Mutating a minibinder against Thiothrix peptidase M52

The target is peptidase M52 from Thiothrix.

Target sequence: MLVLGIGNSLLQDEGIGIHLLHFMQKHFPAFPDVTYLDGGTLSFTLAGDIEEHDHLLVLDAVELHAKPGTLCCYENEAMDHFLGTSKRSAHEVGLLDLMDIARLTEHLPQHRALIGIQYQTFGWGEQPTAKVKHNIPLAGRLAASVLQKWEFAAHPPCSLATAVPTLESVK

Starting binder: GRRVLIRAGGAIVDIELSFLNGDPEGRVFIINVEPEDEAEADQLTEEDHPEWIDATMAVVRAFLFSNQ

The two are predicted to dock like this:
Amino acid sequence: MLVLGIGNSLLQDEGIGIHLLHFMQKHFPAFPDVTYLDGGTLSFTLAGDIEEHDHLLVLDAVELHAKPGTLCCYENEAMDHFLGTSKRSAHEVGLLDLMDIARLTEHLPQHRALIGIQYQTFGWGEQPTAKVKHNIPLAGRLAASVLQKWEFAAHPPCSLATAVPTLESVK
Amino acid sequence: GRRVLIRAGGAIVDIELSFLNGDPEGRVFIINVEPEDEAEADQLTEEDHPEWIDATMAVVRAFLFSNQ
């Protein structure tokens, strides 16, 4: 599974994906079969990394036309649709281009998701705005839950009792 | 789609679940968090694991691990 953080950590909320990636590396370092990758502001060399994995989780700043700090998750074709219709200043061409390359080579990850936080501003600064920063822990737990779901689907428990978590396992 | 409103830990959490074209694998979550009292907004953000996060994740995980 590839977890790809995207952004520029020098421009406040444009660094959301990078700060969230670092949060994941710190709090969830022991996920089986996870590669954490800082994609920066993207380059075509990332196409190889994307193509090598069946599961892709992208972490980024998003434009939702919502209150700053609003969290989103778009799975599979919902991710593709969102990226195709949303406007993004620094990343709209790069990420779409990388996914298009993977699709043309028939290596687009079959399981993919975007976790994003509605940014407030892209001013000069190495920290996110307060509203964005305060929702990074929730975004990280959502990301971890997506990874756990993918791990259970790929490696089902050998027990006959559980193919899907029960309400007891949610707490 | 479905919408859940949670009041926990001094926060109001609005969780919206939908599916792209009814595809059960094309899930969309939109989650908004507001302080219950604007004067206490800073208190919602002082902890790594606030009670409202735990309540939110209980709902989100129920949806995420659902077969529907």
């Amino acid at each position: 599974m590839l977890v790809l953080g995207i952004g520029n950590s020098l421009l406040q909320d444009e660094g959301i994906g990078i700060h969230l990636l670092h949060f994941m590396q710190k709090h969830f370092p022991a996920f089986p079969d996870v590669t954490y990758l800082d994609g920066g502001t993207l380059s075509f060399t990332l196409a190889g990394d994307i193509e090598e994995h069946d599961h892709l989780l992208v972490l980024d700043a998003v434009e939702l036309h919502a209150k700053p700090g609003t969290l989103c998750c778009y799975e599979n074709e919902a991710m593709d649709h969102f990226l195709g219709t949303s406007k993004r200043s620094a990343h709209e061409v790069g990420l779409l281009d990388l996914m298009d390359i993977a699709r043309l080579t028939e290596h687009l990850p079959q399981h993919r998701a975007l976790i994003g936080i509605q940014y407030q501003t892209f001013g000069w600064g190495e920290q996110p705005t307060a509203k964005v920063k305060h929702n990074i822990p929730l975004a990280g737990r959502l990301a971890a839950s997506v990874l756990q779901k993918w791990e259970f689907a790929a490696h089902p428990p050998c027990s006959l009792a559980t193919a899907v978590p029960t309400l007891e396992s949610v707490k | 789609g479905r919408r859940v409103l949670i009041r926990a830990g001094g926060a109001i959490v609005d969780i919206e679940l939908s599916f792209l074209n009814g595809d059960p694998e094309g899930r969309v979550f939109i989650i908004n968090v507001e302080p219950e009292d604007e004067a206490e907004a800073d208190q919602l953000t002082e902890e790594d694991h606030p009670e409202w996060i735990d309540a939110t994740m209980a709902v989100v995980r129920a949806f995420l691990f659902s077969n529907q």

All structures and binding outcomes here are computed predictions, with no experimental measurement behind them.

Round 1. Binder Gly26 to Asn comes with Phe29 to Ile. The loop glycine grazes target Glu75 and Ala78, while Phe29, in strand 3, pairs with and packs against target Cys73. The substitutions enhance predicted affinity, and this design becomes the incumbent. Ile29 keeps both interactions, and Asn26 rests against target Glu77, hydrogen bonding to its backbone. That bond may explain the gain, though neither mutation is tested alone.

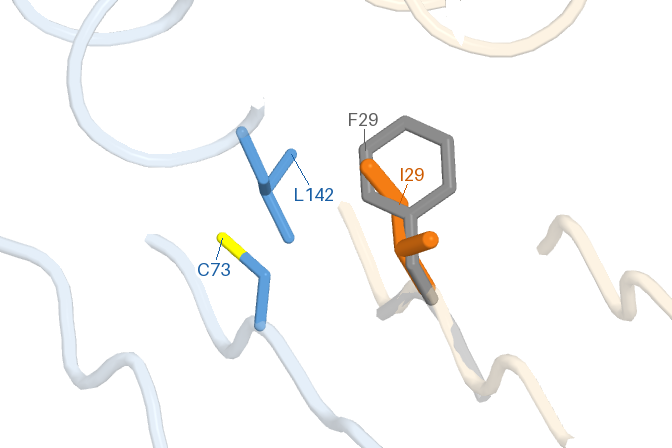
Phe29 to Ile near target Cys73 and Leu142, with the old side chain gray, the new one orange and target residues blue. Each close-up shows one of several predicted models, with close polar atoms joined by dashes; only those that persist from model to model count as bonds in the text.

Round 2. Binder helix 2 takes Ile53 to Leu and Ala58 to Val. Ile53 skims target Pro137, Leu138 and Arg141; Ala58 has no lasting contact. What the pair produces is unaltered predicted binding, so the incumbent stays. Leu53 leans on target Leu138 and Arg141, probably doing much the same hydrophobic job, and Val58 finds no partner.

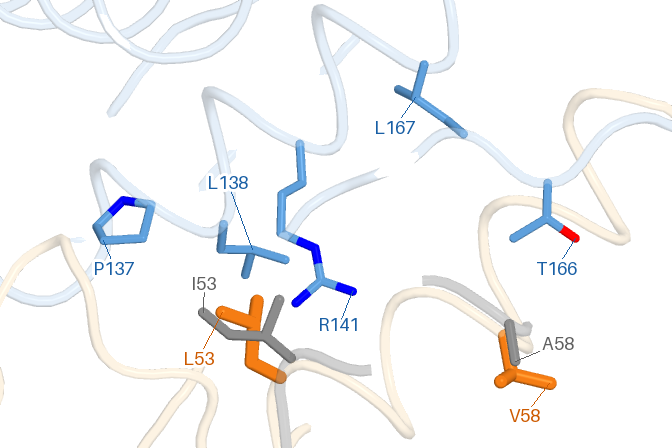
Ile53 to Leu and Ala58 to Val, with target Pro137, Leu138 and Arg141.

Round 3. Binder Glu51 to Trp changes a helix 2 residue that does not engage the target. The mutation spares predicted affinity and is not kept. Trp51 is equally unengaged, so its large ring presumably buries little against the target.

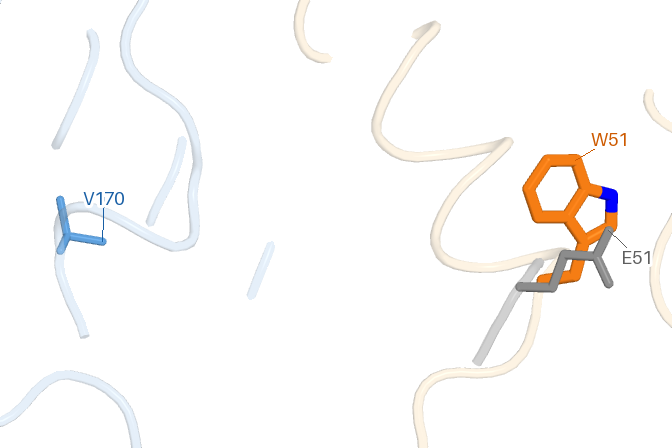
Glu51 to Trp, with target Val170.

Round 4. Binder Thr45 to Asp alters a loop residue lying against target His134, and Ala62 to Pro an uninvolved helix 2 position. Predicted binding moves in neither direction, and the incumbent stands. Asp45 loses the histidine contact and Pro62 makes none, but new salt bridges from binder Glu46 and Glu47 to target Lys26 may compensate.

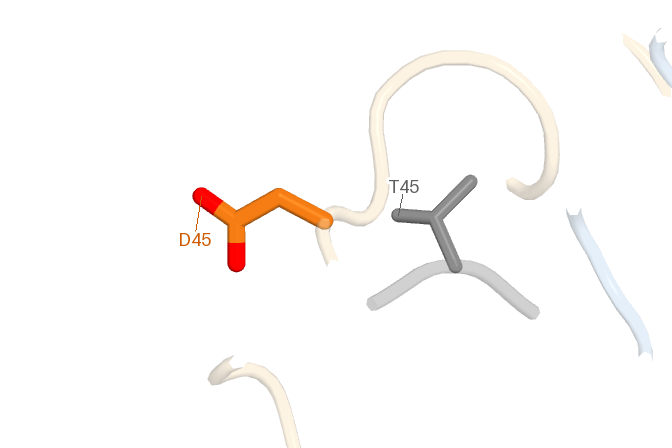
Thr45 to Asp, with the old binder superimposed on the new pose.

Round 5. Binder Leu20 to Lys joins Glu51 to Lys. The loop leucine touches target Glu77, Ala78 and His81; Glu51 has no partner. The binder is predicted to hold on about as tightly as the incumbent, which stays. Lys20 still reaches target Ala78 and His81, perhaps because its aliphatic stem mimics leucine, while Lys51 remains free.

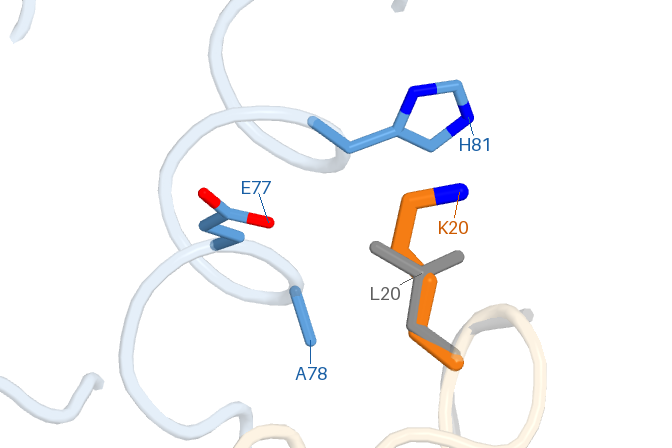
Leu20 to Lys beside target Glu77, Ala78 and His81.

Round 6. Binder helix 2 takes Glu47 to Lys and Arg61 to Met. Only Arg61 engages the target, hydrogen bonding to its Ser145 and Gln148. The substitutions are neutral for predicted affinity and are dropped. Met61 packs against target Ser145 instead, suggesting that those hydrogen bonds are replaceable.

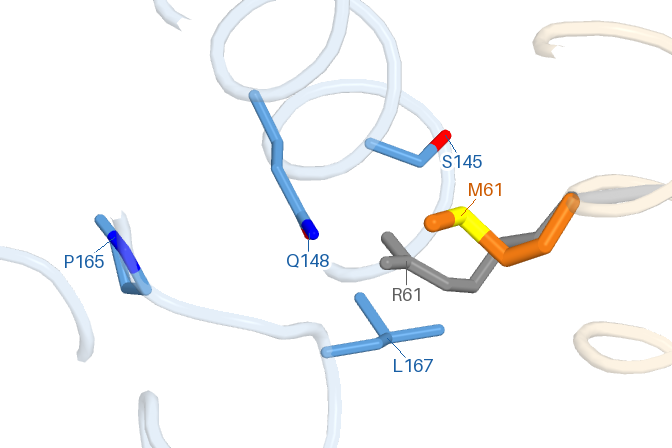
Arg61 to Met near target Ser145 and Gln148.

Round 7. Binder Glu51 to Arg reverses a charge outside the contact surface. The result is unaltered predicted binding, and Glu51 stays. Arg51 finds no partner, like tryptophan and lysine before it, so the target seems indifferent to this position.

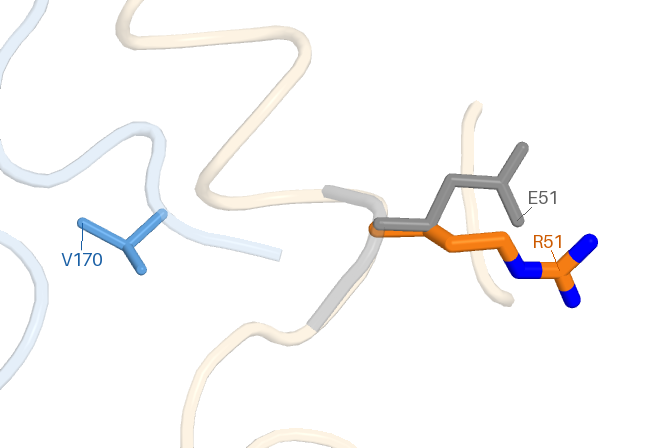
Glu51 to Arg, with target Val170.

Round 8. Binder Asp23 to Glu lengthens a loop residue near the similarly charged target Glu77. The mutation spares modelled affinity and is set aside. Glu23 remains near that carboxylate, so any repulsion probably persists.

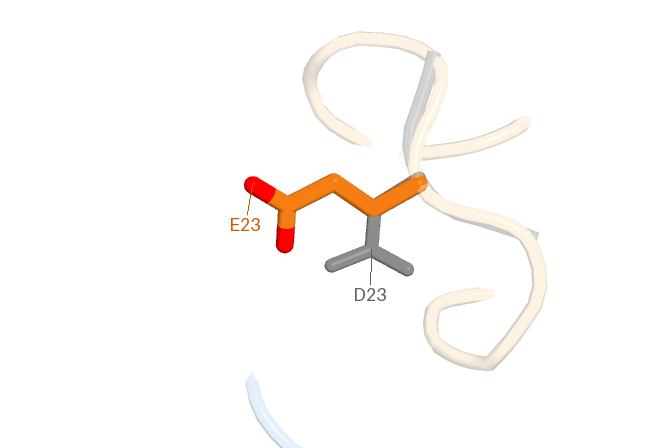
Asp23 to Glu, with no target residue near enough to draw.

Round 9. Binder Glu34 to Asp, in strand 3, accompanies Glu46 to Arg, in helix 2. The glutamates brush target Lys67 and Pro137, respectively. Predicted binding shifts neither up nor down, and neither mutation is kept. Asp34 forms a salt bridge with target Lys67 and Arg46 has no stable contact, so the shorter acid appears adequate.

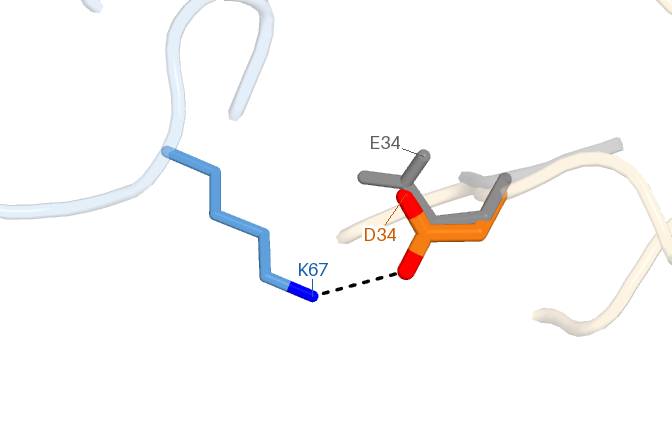
Glu34 to Asp beside target Lys67.

Round 10. Binder Leu44 to Phe enlarges a loop residue that just reaches target His134. Afterward, the predicted grip is about as tight as the incumbent's, and Leu44 stays. The ring settles against the histidine, but this extra packing apparently adds little.

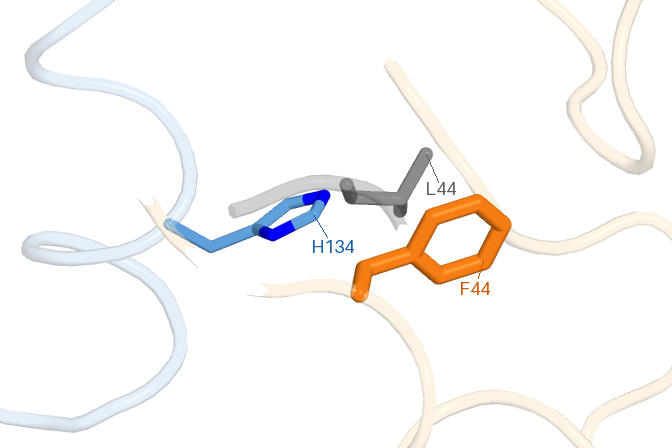
Leu44 to Phe beside target His134.

Round 11. Binder Asn32 to Asp charges a strand 3 residue that hydrogen bonds to target Thr70. The substitution is neutral for computed affinity and is not retained. The bond survives, plausibly because either side chain can accept it.

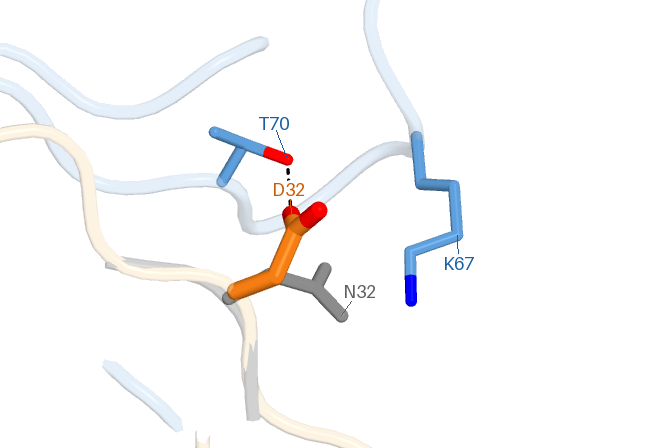
Asn32 to Asp, with target Lys67 and Thr70.

Round 12. Binder Ala58 to Glu adds an acid at a noncontacting helix 2 position. What it produces is unchanged predicted binding, leaving the incumbent in place. Like valine earlier, Glu58 makes no lasting target contact, which likely explains the tolerance.

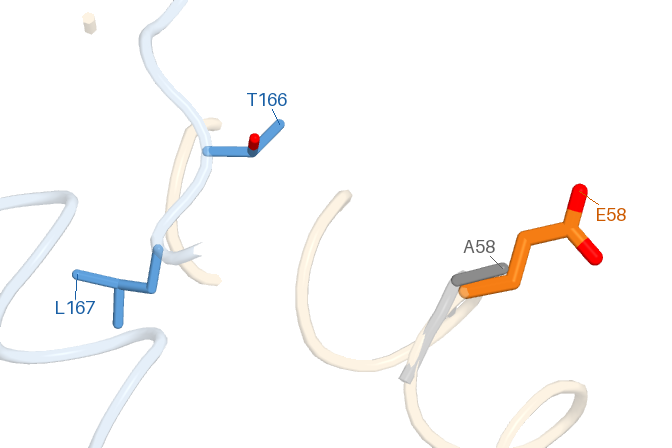
Ala58 to Glu, with target Thr166 and Leu167.

Round 13. Binder Pro50 to Gln changes a residue early in helix 2 with no regular target partner. The mutation boosts predicted affinity and joins the incumbent. Gln50 only grazes target Arg141, but binder His49 now packs against target His134 and hydrogen bonds to its backbone. Binder Ile31 also gains target Leu138, while binder Phe65 loses target Phe152. Proline restricts the backbone and lacks an amide hydrogen, so replacing it may let the helix seat better.

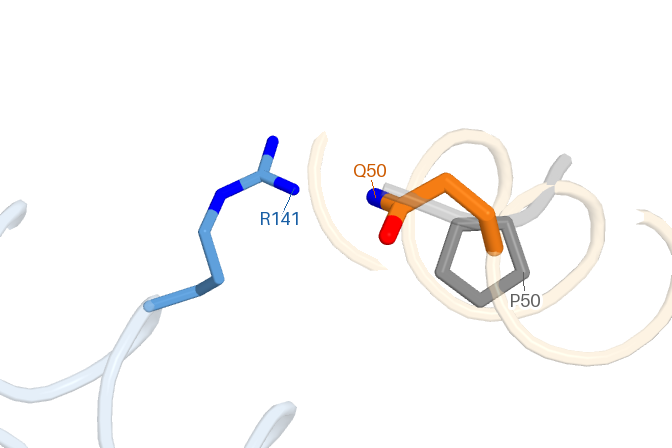
Pro50 to Gln near target Arg141.

Round 14. Binder strand 3 takes Arg27 to Lys and Ile31 to Val. Arg27 pairs with and salt bridges to target Glu75; Ile31 pairs with target Leu71 and touches target Leu138. The binder is expected to hold on about as tightly as the incumbent, which stays. The salt bridge and Leu138 contact disappear, but both backbone pairings survive, suggesting that they matter more.

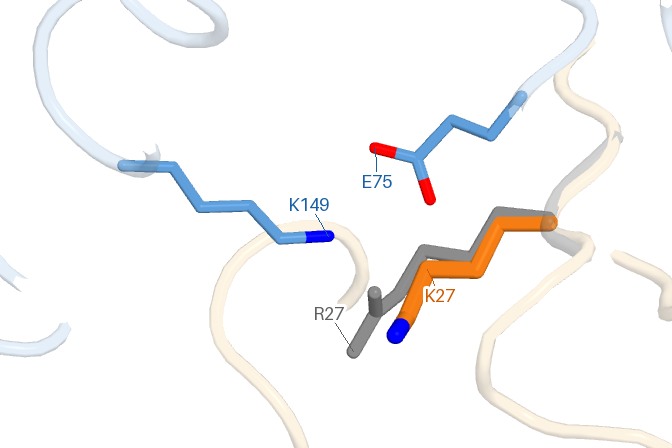
Arg27 to Lys, with target Glu75 and Lys149.

Round 15. Binder Glu25 to Asn changes a loop residue with a backbone hydrogen bond to target Asn76. The substitution is neutral for predicted affinity and is dropped. Asn25 keeps the bond, which presumably depends little on its side chain.

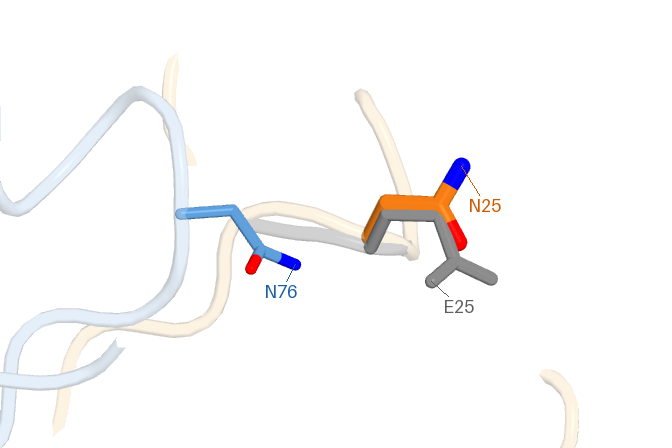
Glu25 to Asn beside target Asn76.

Round 16. Binder Ile29 to Tyr comes with Ile53 to Ala. Ile29 lies against target Cys73, and Ile53 against target Leu138 and Arg141. The mutations severely compromise predicted affinity and are rejected. Tyr29 adds contact with target Leu142 and a hydrogen bond to target Glu75, but Ala53 scarcely reaches its partners. Binder Ile31 also loses its packing, and binder His49 its hydrogen bond. Lost hydrophobic bulk at 53, crowding at 29 or both could be responsible.

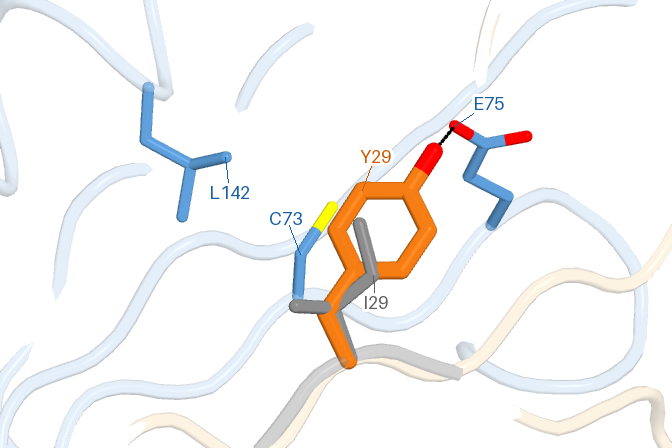
Ile29 to Tyr, with target Cys73, Glu75 and Leu142.

Round 17. Binder Glu34 to Arg joins Leu64 to Tyr. Glu34 salt bridges to target Lys67 and Lys131, while Leu64, in helix 2, touches target Ser145 and Val146. The direction of predicted binding is downward, so the incumbent stands. Arg34 loses both bridges, Tyr64 shifts to target Glu75 and Lys149, and binder Ile29 stops packing against target Cys73. Both a positive charge near lysines and a ring that disturbs packing are plausible causes.

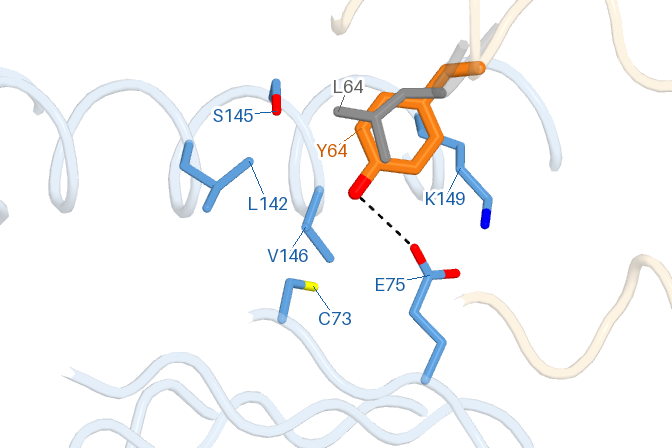
Leu64 to Tyr, with target Glu75, Ser145, Val146 and Lys149.

Round 18. Binder Arg2 to Met, at a noncontacting strand 1 position, accompanies Ile31 to Tyr, whose isoleucine meets target Leu71 and Leu138. The binder is predicted to hold on more loosely than the incumbent, which stays. Tyr31 packs against target Leu71, Leu138 and Leu142, but binder Ile30 loses target Cys72 and Tyr74, and binder His49 loses its hydrogen bond. The ring may displace its neighbors, although an effect of Met2 cannot be excluded.

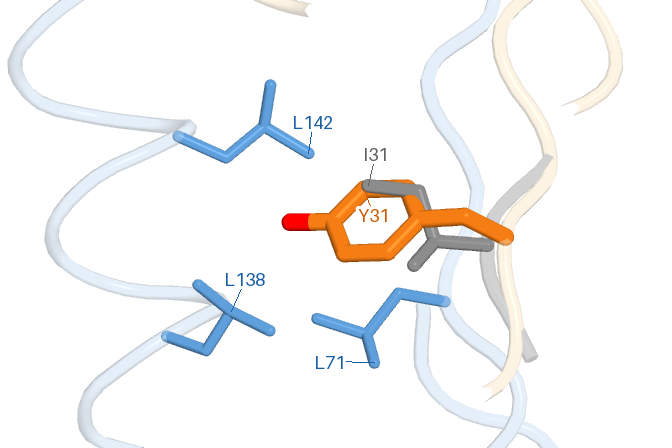
Ile31 to Tyr among target Leu71, Leu138 and Leu142.

The best design carries Gly26 to Asn, Phe29 to Ile and Pro50 to Gln. It is predicted to bind far better than the start, with a confidently modelled interface.

Final binder: GRRVLIRAGGAIVDIELSFLNGDPENRVIIINVEPEDEAEADQLTEEDHQEWIDATMAVVRAFLFSNQ

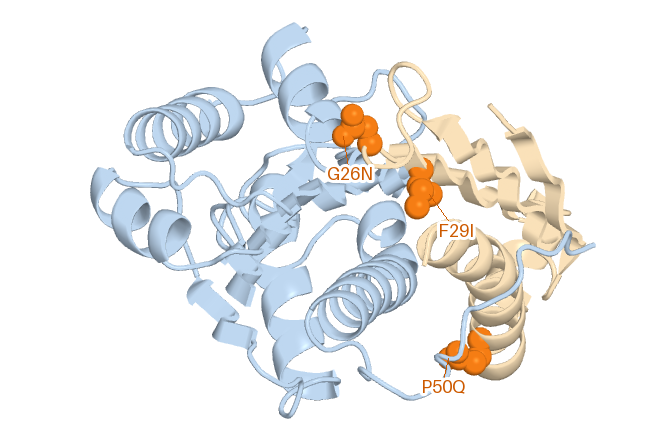
The final complex, with the target pale blue, the binder pale orange and side chains that differ from the start as orange spheres.

For this target, the predictions favor backbone pairing from binder positions 27, 29 and 31 to target Glu75, Cys73 and Leu71. They also favor a binder helix laying hydrophobic Trp52, Ile53, Met57 and Leu64 along target Leu138, Leu142 and Val146. Around that core, the preferred binder has Asn26 beside target Glu77, an acid at 34 facing target Lys67, and glutamine rather than proline at 50. Binder positions 51 and 58 tolerate everything tried.

Aliphatic side chains look safest at binder positions 29, 31, 53 and 64. The predictions discourage tyrosine at 29, 31 or 64, alanine at 53 and arginine at 34, though each of those warnings comes from a paired mutation.